The target is the plasmid stabilization system protein ParE from Burkholderiaceae: MGQAKLKLLILEEAQEDTKDLCRYILRSFSAETWKQTSAELAVTFGNIRQFPQSGYVPAELSDFGCLNFREALSGRNRAIYGVCDDAIYIHFVTDTRRDLRTLLQKRLLRSRW

The starting binder is a nanobody, numbered sequentially along its chain: QVQLVETGGGLVQAGGSLRLSCAASGSTSNLFGMGWFRQAPGKEREFVATIDTLFDNTYYADSVKGRFTISRDNGKNMVYLQMHSLKPEDTAIYYCAASDELRSFRAEDYDYWGQGTQVTVSS

Modelled complex:
């Protein structure tokens, strides 16, 4: 009966991605552009929570058999997320043109020690 | 495990101003929405304003737009509701609330609640 929405957890590194995006947009464009971009991201996170299976596997990850992640588009950006057990984890927020393989490798090299 | 404590309520003349504060403590790292609800005697609790903690986007009920401003202090886990041009119909108990959603306008989507602070606006 009526399924409760899964928890959506924005990982600390993804939160830093949004801060980086904010700084880039304010420097290179405008506060108005940031307001539009952040509003689109908030809608995208809501959509992910409501329909977690609707995202697609990013093409550059599917070629390596990395099917654990999905992407949801948000204007020129995308949120990369995974569903594990009873939660949704936002791993990346990045421009759609950035190579996720490179970002993933950098995150693994920086992972907790 | 999250505690919310409101301050700043009181009695004010119509047209006056008040500033409510909400201090959050405990395990707050996954709270992405913080906001204010109010409840007048004999009425349902209603949405007033919310702010997300990731982007600082703000949202207001139509009845308070232009008169109330929600804001937060990143370093102190504080959320504020600045109220101007208060009317007798703003009289209510004001509750601070917190959610794991960035944007929600329904009380049932908020997991944590303060005890409330009384705001009374006299004509």

Every structure and binding effect here is a model's prediction, presumably a reasonable guess, and none has been measured.

What do the binder substitutions F32L and F55L do?

Prediction: Expected affinity falls sharply, and the model cannot place the variant reliably. In the starting design, our current lead, F32 in CDR1 lies against target I10 and Q15, while F55 in CDR2 contacts target T18, W34, S38, L41, A42 and F45. Leucine is still hydrophobic, but may be too small to replace these rings.

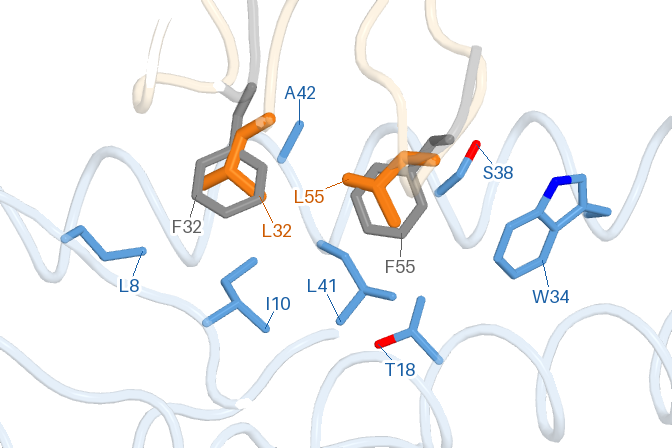
F55L and F32L near target I10, W34 and L41, with old side chains gray, new ones orange and target residues blue. Only one of the repeated predictions is pictured each time, with dashes for its possible hydrogen bonds; the text counts only contacts that most of the models share.

How about S29T with F55S?

Prediction: The predicted effect is strongly negative, with no dependable pose. S29 in CDR1 has no lasting target contact, so the likelier cause is serine leaving F55's largely hydrophobic site unfilled.

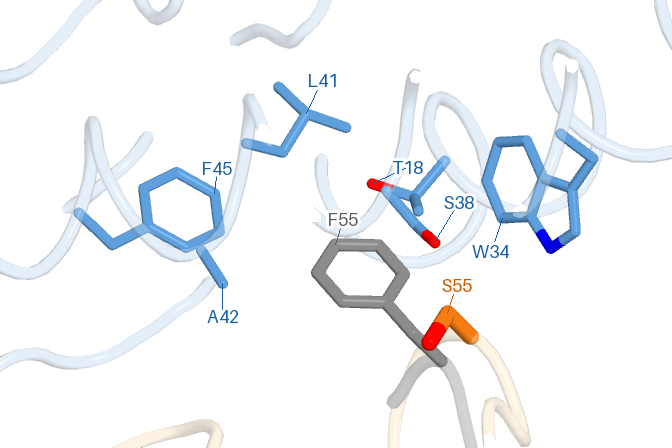
F55S beside target W34, L41 and F45.

What happens with D100Q and E101Y in CDR3?

Prediction: The pair is expected to hurt badly, leaving the binding mode uncertain. In the lead, D100 touches target K7, both acids form salt bridges with target R49, and E101 also pairs with target K5. Two neutral replacements probably suit this positive patch poorly.

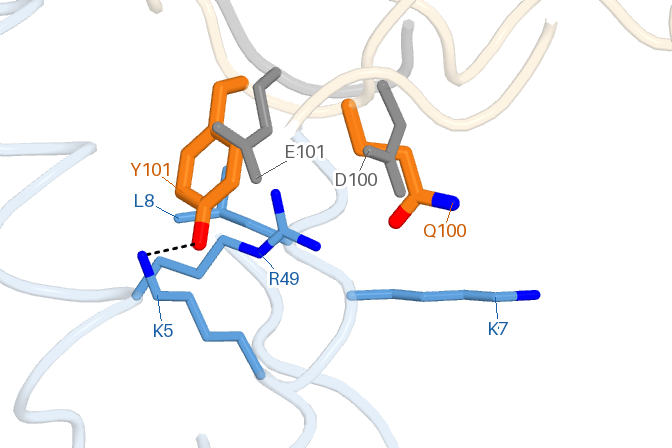
E101Y and D100Q with target K5, K7 and R49.

And L54I with F55N?

Prediction: This variant scores far below the lead and has no reliable placement. L54 in CDR2 normally rests against target Q15. Isoleucine branches closer to the backbone, while asparagine puts a polar amide where the F55 ring sat, and either could disturb the fit.

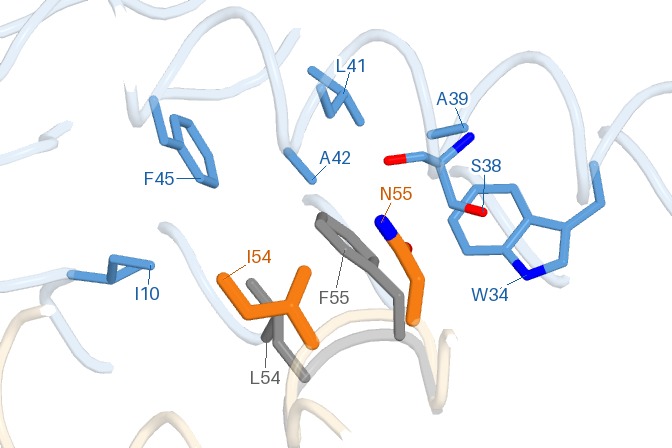
F55N and L54I, laid onto the lead's pose, near target I10, W34 and F45.

What follows from D100E and R103G?

Prediction: They are predicted to impair binding severely, and no clear pose emerges. The contacts explain little, since glutamate keeps the charge that pairs with target R49 and R103 only grazes target V43. Glycine might make CDR3 too flexible.

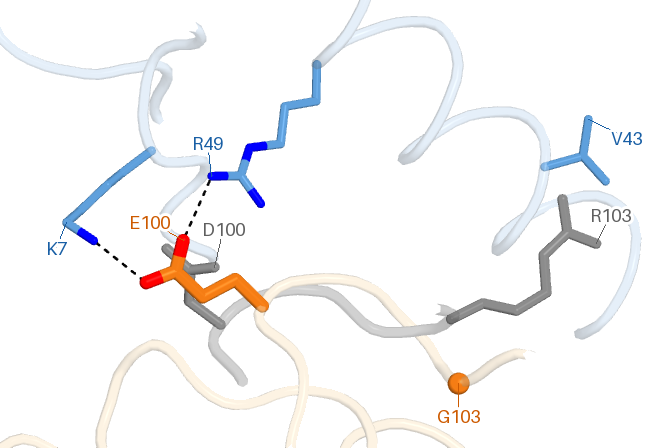
D100E and R103G with target K7, V43 and R49.

What if F55T is paired with R103L?

Prediction: Predicted affinity drops steeply, without a trustworthy pose. Threonine seems too short to span the surface from target W34 to F45, though losing the arginine in CDR3 may also contribute.

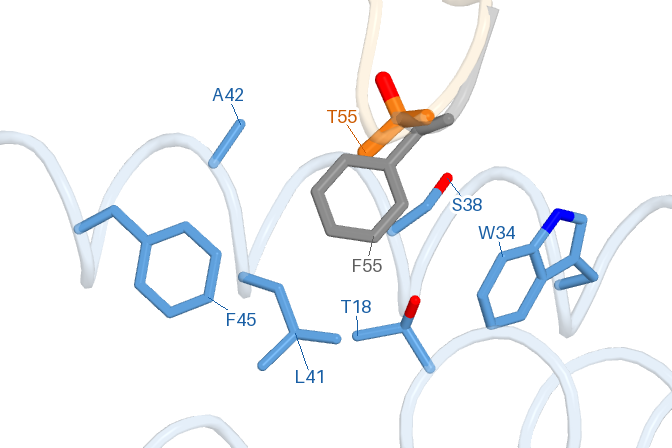
F55T, laid onto the lead's pose, beside target W34, L41 and F45.

How do D100L and E101D fare?

Prediction: Predicted binding is essentially unchanged, so the lead stays. L100 gives up a salt bridge but lies against target K7 and R49. The shorter D101 still pairs with target K5 and R49, and binder L102 gains contact with target A42. One acid at these two positions appears to suffice.

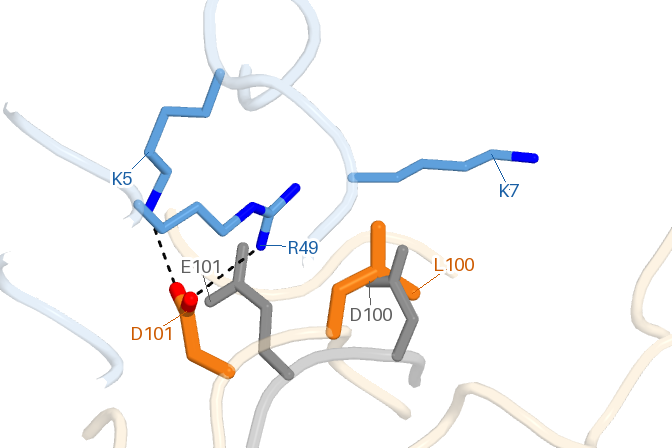
D100L and E101D with target K5, K7 and R49.

What about F32D with E101Y?

Prediction: The expected effect is heavily negative, and the model settles on no pose. Aspartate would bring a charge next to the target's hydrophobic I10, while tyrosine cannot form E101's salt bridges with target K5 and R49.

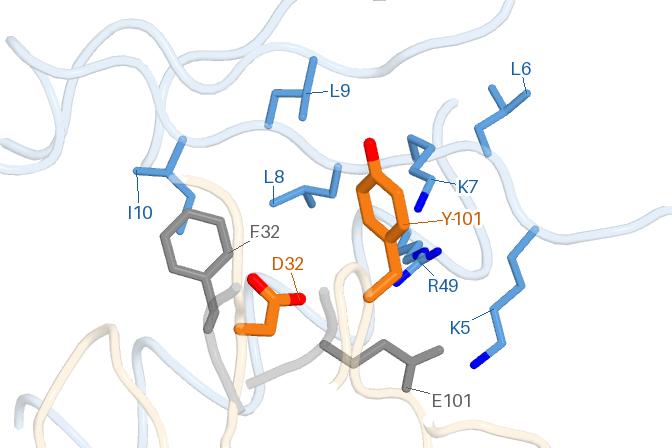
E101Y and F32D, laid onto the lead's pose, near target K5, I10 and R49.

Where do L54P and R103F take the design?

Prediction: It scores far below the lead, with its placement in doubt. Proline removes the leucine that meets target Q15 and restricts the CDR2 backbone, possibly displacing neighbouring F55. The effect of a ring at 103 cannot be separated out.

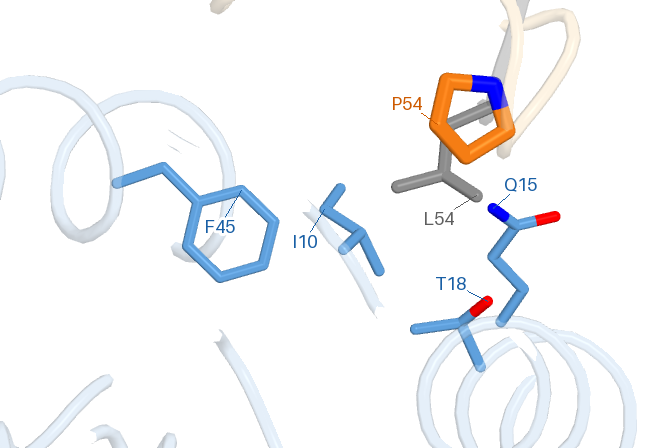
L54P near target I10, Q15 and T18.

What comes of F32I and F55G?

Prediction: Modelled affinity falls a long way, and no convincing complex forms. Isoleucine keeps a hydrophobic group for target I10, but glycine leaves no side chain to cover target W34, L41 and F45, plausibly the greater loss.

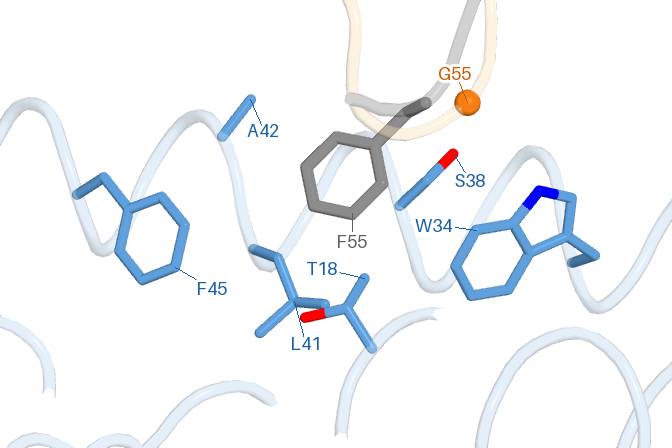
F55G beside target W34, L41 and F45.

How does the model treat L54V with F55S?

Prediction: The pair is expected to hurt greatly, giving no reliable pose. Both neighbours in CDR2 shrink, which probably strips away much of the loop's contact with the target's helices, from Q15 to F45.

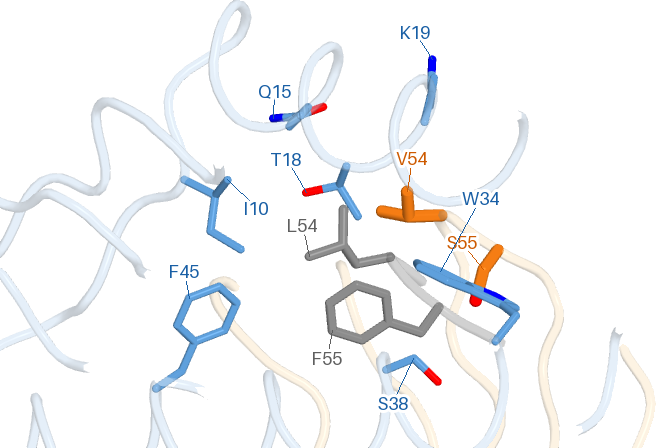
F55S and L54V near target Q15, W34 and F45.

What is the effect of E101L and R103I?

Prediction: Binding is predicted to be badly impaired, and the pose is unresolved. Two charged CDR3 residues become hydrophobic. Leucine cannot pair with target K5 or R49 as E101 does, a plausible cause, although isoleucine may play a part.

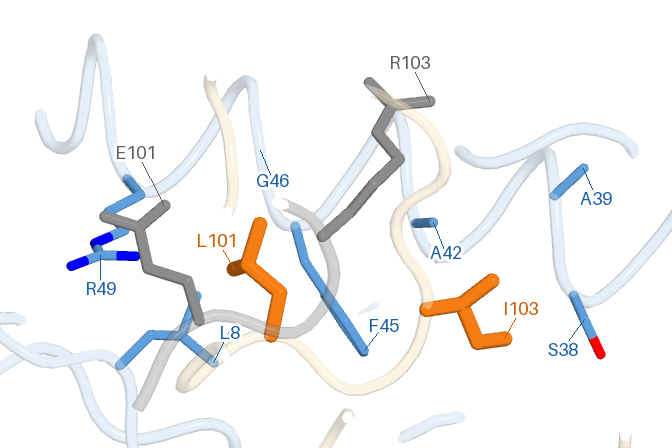
E101L and R103I near target A42, F45 and R49.

What do F32N and N57H change?

Prediction: Predicted affinity rises, and this variant becomes the current lead. In CDR2, N57 only brushed target S38 and A39, whereas the larger H57 rests against S38 and hydrogen bonds to it. N32 loosens its hold on target I10 and Q15, but binder L54 picks up target I10 and T18. Position 32 evidently needs no ring, though the gain cannot be assigned to one substitution.

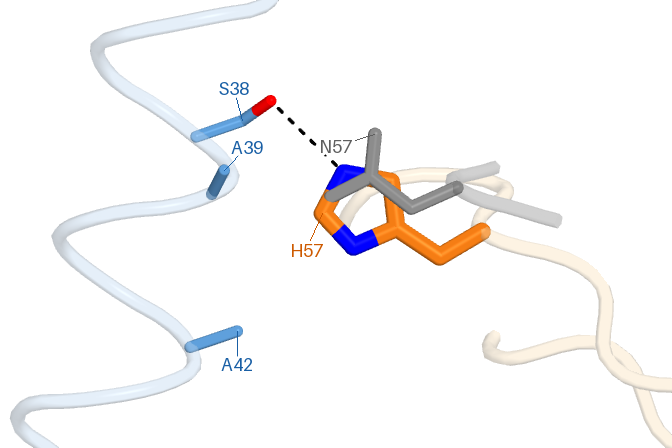
N57H beside target S38, A39 and A42.

What about L102F and S104T in CDR3?

Prediction: The predicted effect is positive, so both carry forward into a new lead. L102 touched target I10 and F45. F102 keeps those contacts and reaches target L8, while its backbone hydrogen bonds to the L8 backbone and to target R49. Binder N32 closes in on I10, and E101 trades its R49 salt bridge for contact with target K7. T104 makes no lasting contact, so the ring filling a hydrophobic site is the likelier explanation.

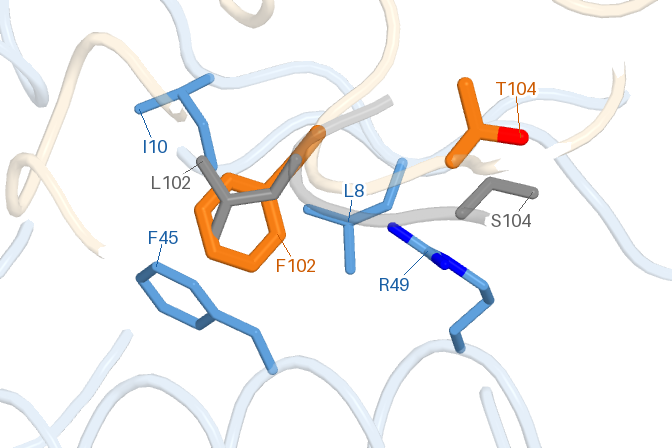
L102F and S104T with target L8, I10, F45 and R49.

How do S29D and L54V affect this lead?

Prediction: The variant scores far lower and lacks a dependable pose. L54 now touches target I10, Q15, T18 and F45, which valine may be too short to reach. S29 sits at the fringe of target E12 and Q15, so aspartate could also be repelled by E12.

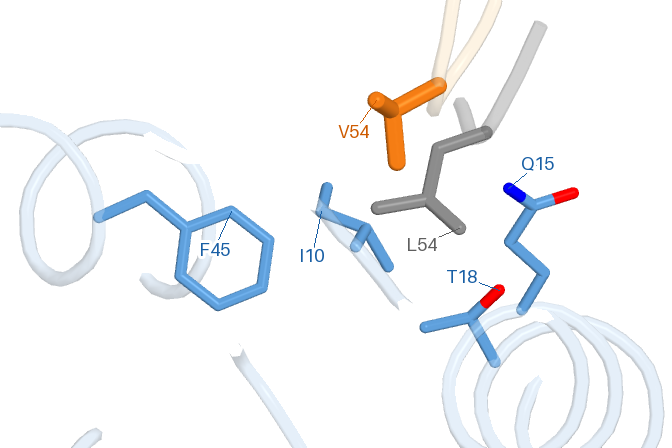
L54V among target I10, Q15, T18 and F45.

What happens with L54F and F102I?

Prediction: Expected affinity plunges, and the model cannot position the binder with confidence. Both positions contact target I10 and F45, yet moving the ring from one to the other does not preserve the fit. Phenylalanine may crowd 54, while isoleucine may fill the site by target L8 poorly.

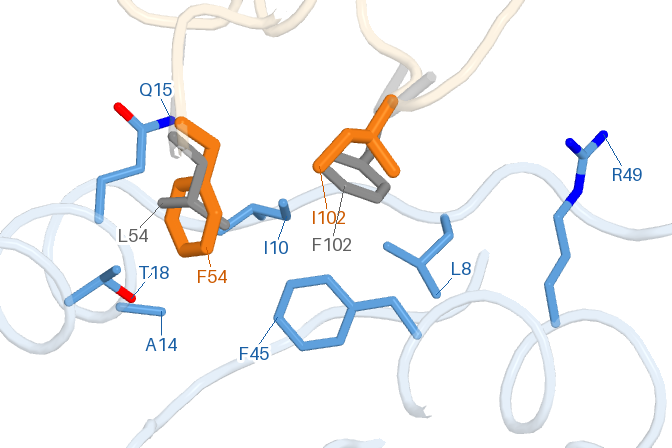
L54F and F102I near target L8, I10 and F45.

And H57Q with D100F?

Prediction: These are expected to hurt, and the lead stays. Q57 keeps the hydrogen bond to target S38 and adds contact with target K35. F100 lies against target K7, where D100 only skimmed target L8 and L9. But the binder shifts, and despite other new contacts, its N32, L54 and F55 lose target I10, T18 and A42, respectively. That central packing may matter more than the additions.

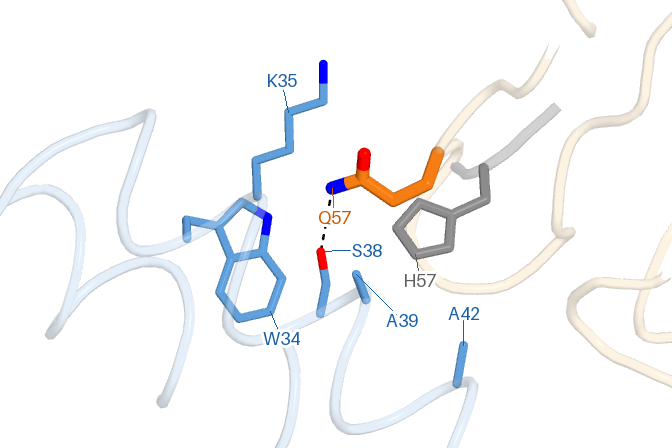
H57Q near target K35, S38 and A39.

What results from H57N and R103E?

Prediction: The predicted effect is strongly negative. N57 still hydrogen bonds to target S38 but no longer rests against it, and E103 lacks the backbone hydrogen bond that R103 made to target R49. In the shifted pose, binder D100 forms a salt bridge with R49, while binder N32, K76 and E101 lose target I10, Q15 and K7, respectively. The new bridge apparently cannot make up for these losses.

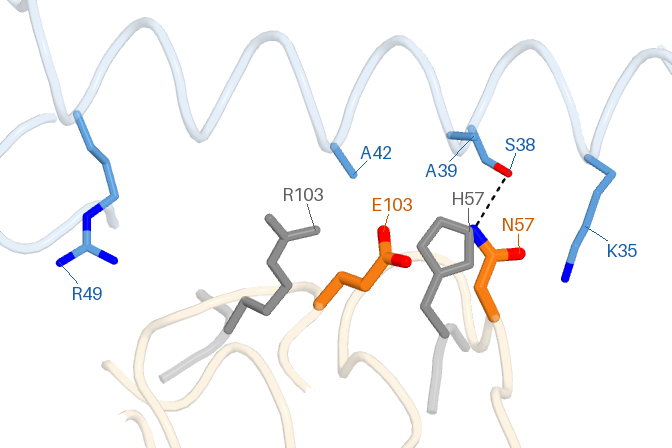
H57N and R103E with target S38, A42 and R49.

What do D100K and E101D do?

Prediction: They are predicted to improve binding and give a new lead. E101 simply touched target K7. D101 keeps that contact, hydrogen bonds to the backbone of target L8 and restores the salt bridge with target R49. K100, like D100, only skims target L8 and L9. The binder's S29 backbone gains a hydrogen bond to target Q15, while its K76 and R103 lose theirs to Q15 and R49. The shorter acid seems well placed here, although E101D with D100L brought no gain in the starting design, so its surroundings probably matter.

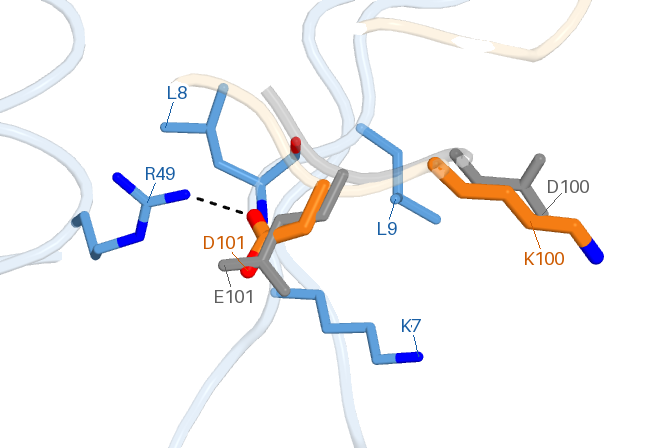
E101D and D100K with target K7, L8, L9 and R49.

This lead is the best design overall. It carries F32N, N57H, D100K, E101D, L102F and S104T, and scores far above the start, with a confidently predicted interface.

Its sequence is: QVQLVETGGGLVQAGGSLRLSCAASGSTSNLNGMGWFRQAPGKEREFVATIDTLFDHTYYADSVKGRFTISRDNGKNMVYLQMHSLKPEDTAIYYCAASKDFRTFRAEDYDYWGQGTQVTVSS

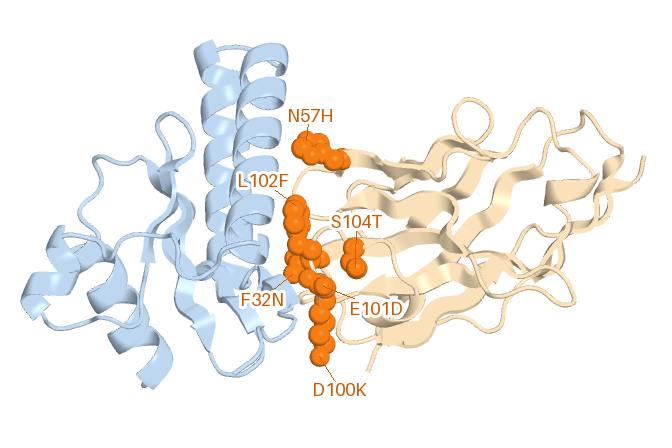
The final complex, with the target pale blue, the binder pale orange and side chains that differ from the start as orange spheres.

For this target, the predictions favor a hydrophobic core of three binder residues: F55 across target W34, L41 and F45, L54 against target I10, Q15 and T18, and F102 against target L8, I10 and F45. Around it, they favor polar partners: asparagine at 32 for target Q15, histidine at 57 for target S38, and an acid at 101, here aspartate, for target R49. Binder D111 adds a salt bridge with target K7, while binder R106 lies near the like charge of target K5, a possible weak spot. Position 100 can take leucine or lysine when 101 is aspartate.

The predictions argue against shrinking F55, replacing L54 or R103, and removing the acid at 101. Every variant that does so scores far lower, though each carries two substitutions, so the individual blame remains an inference.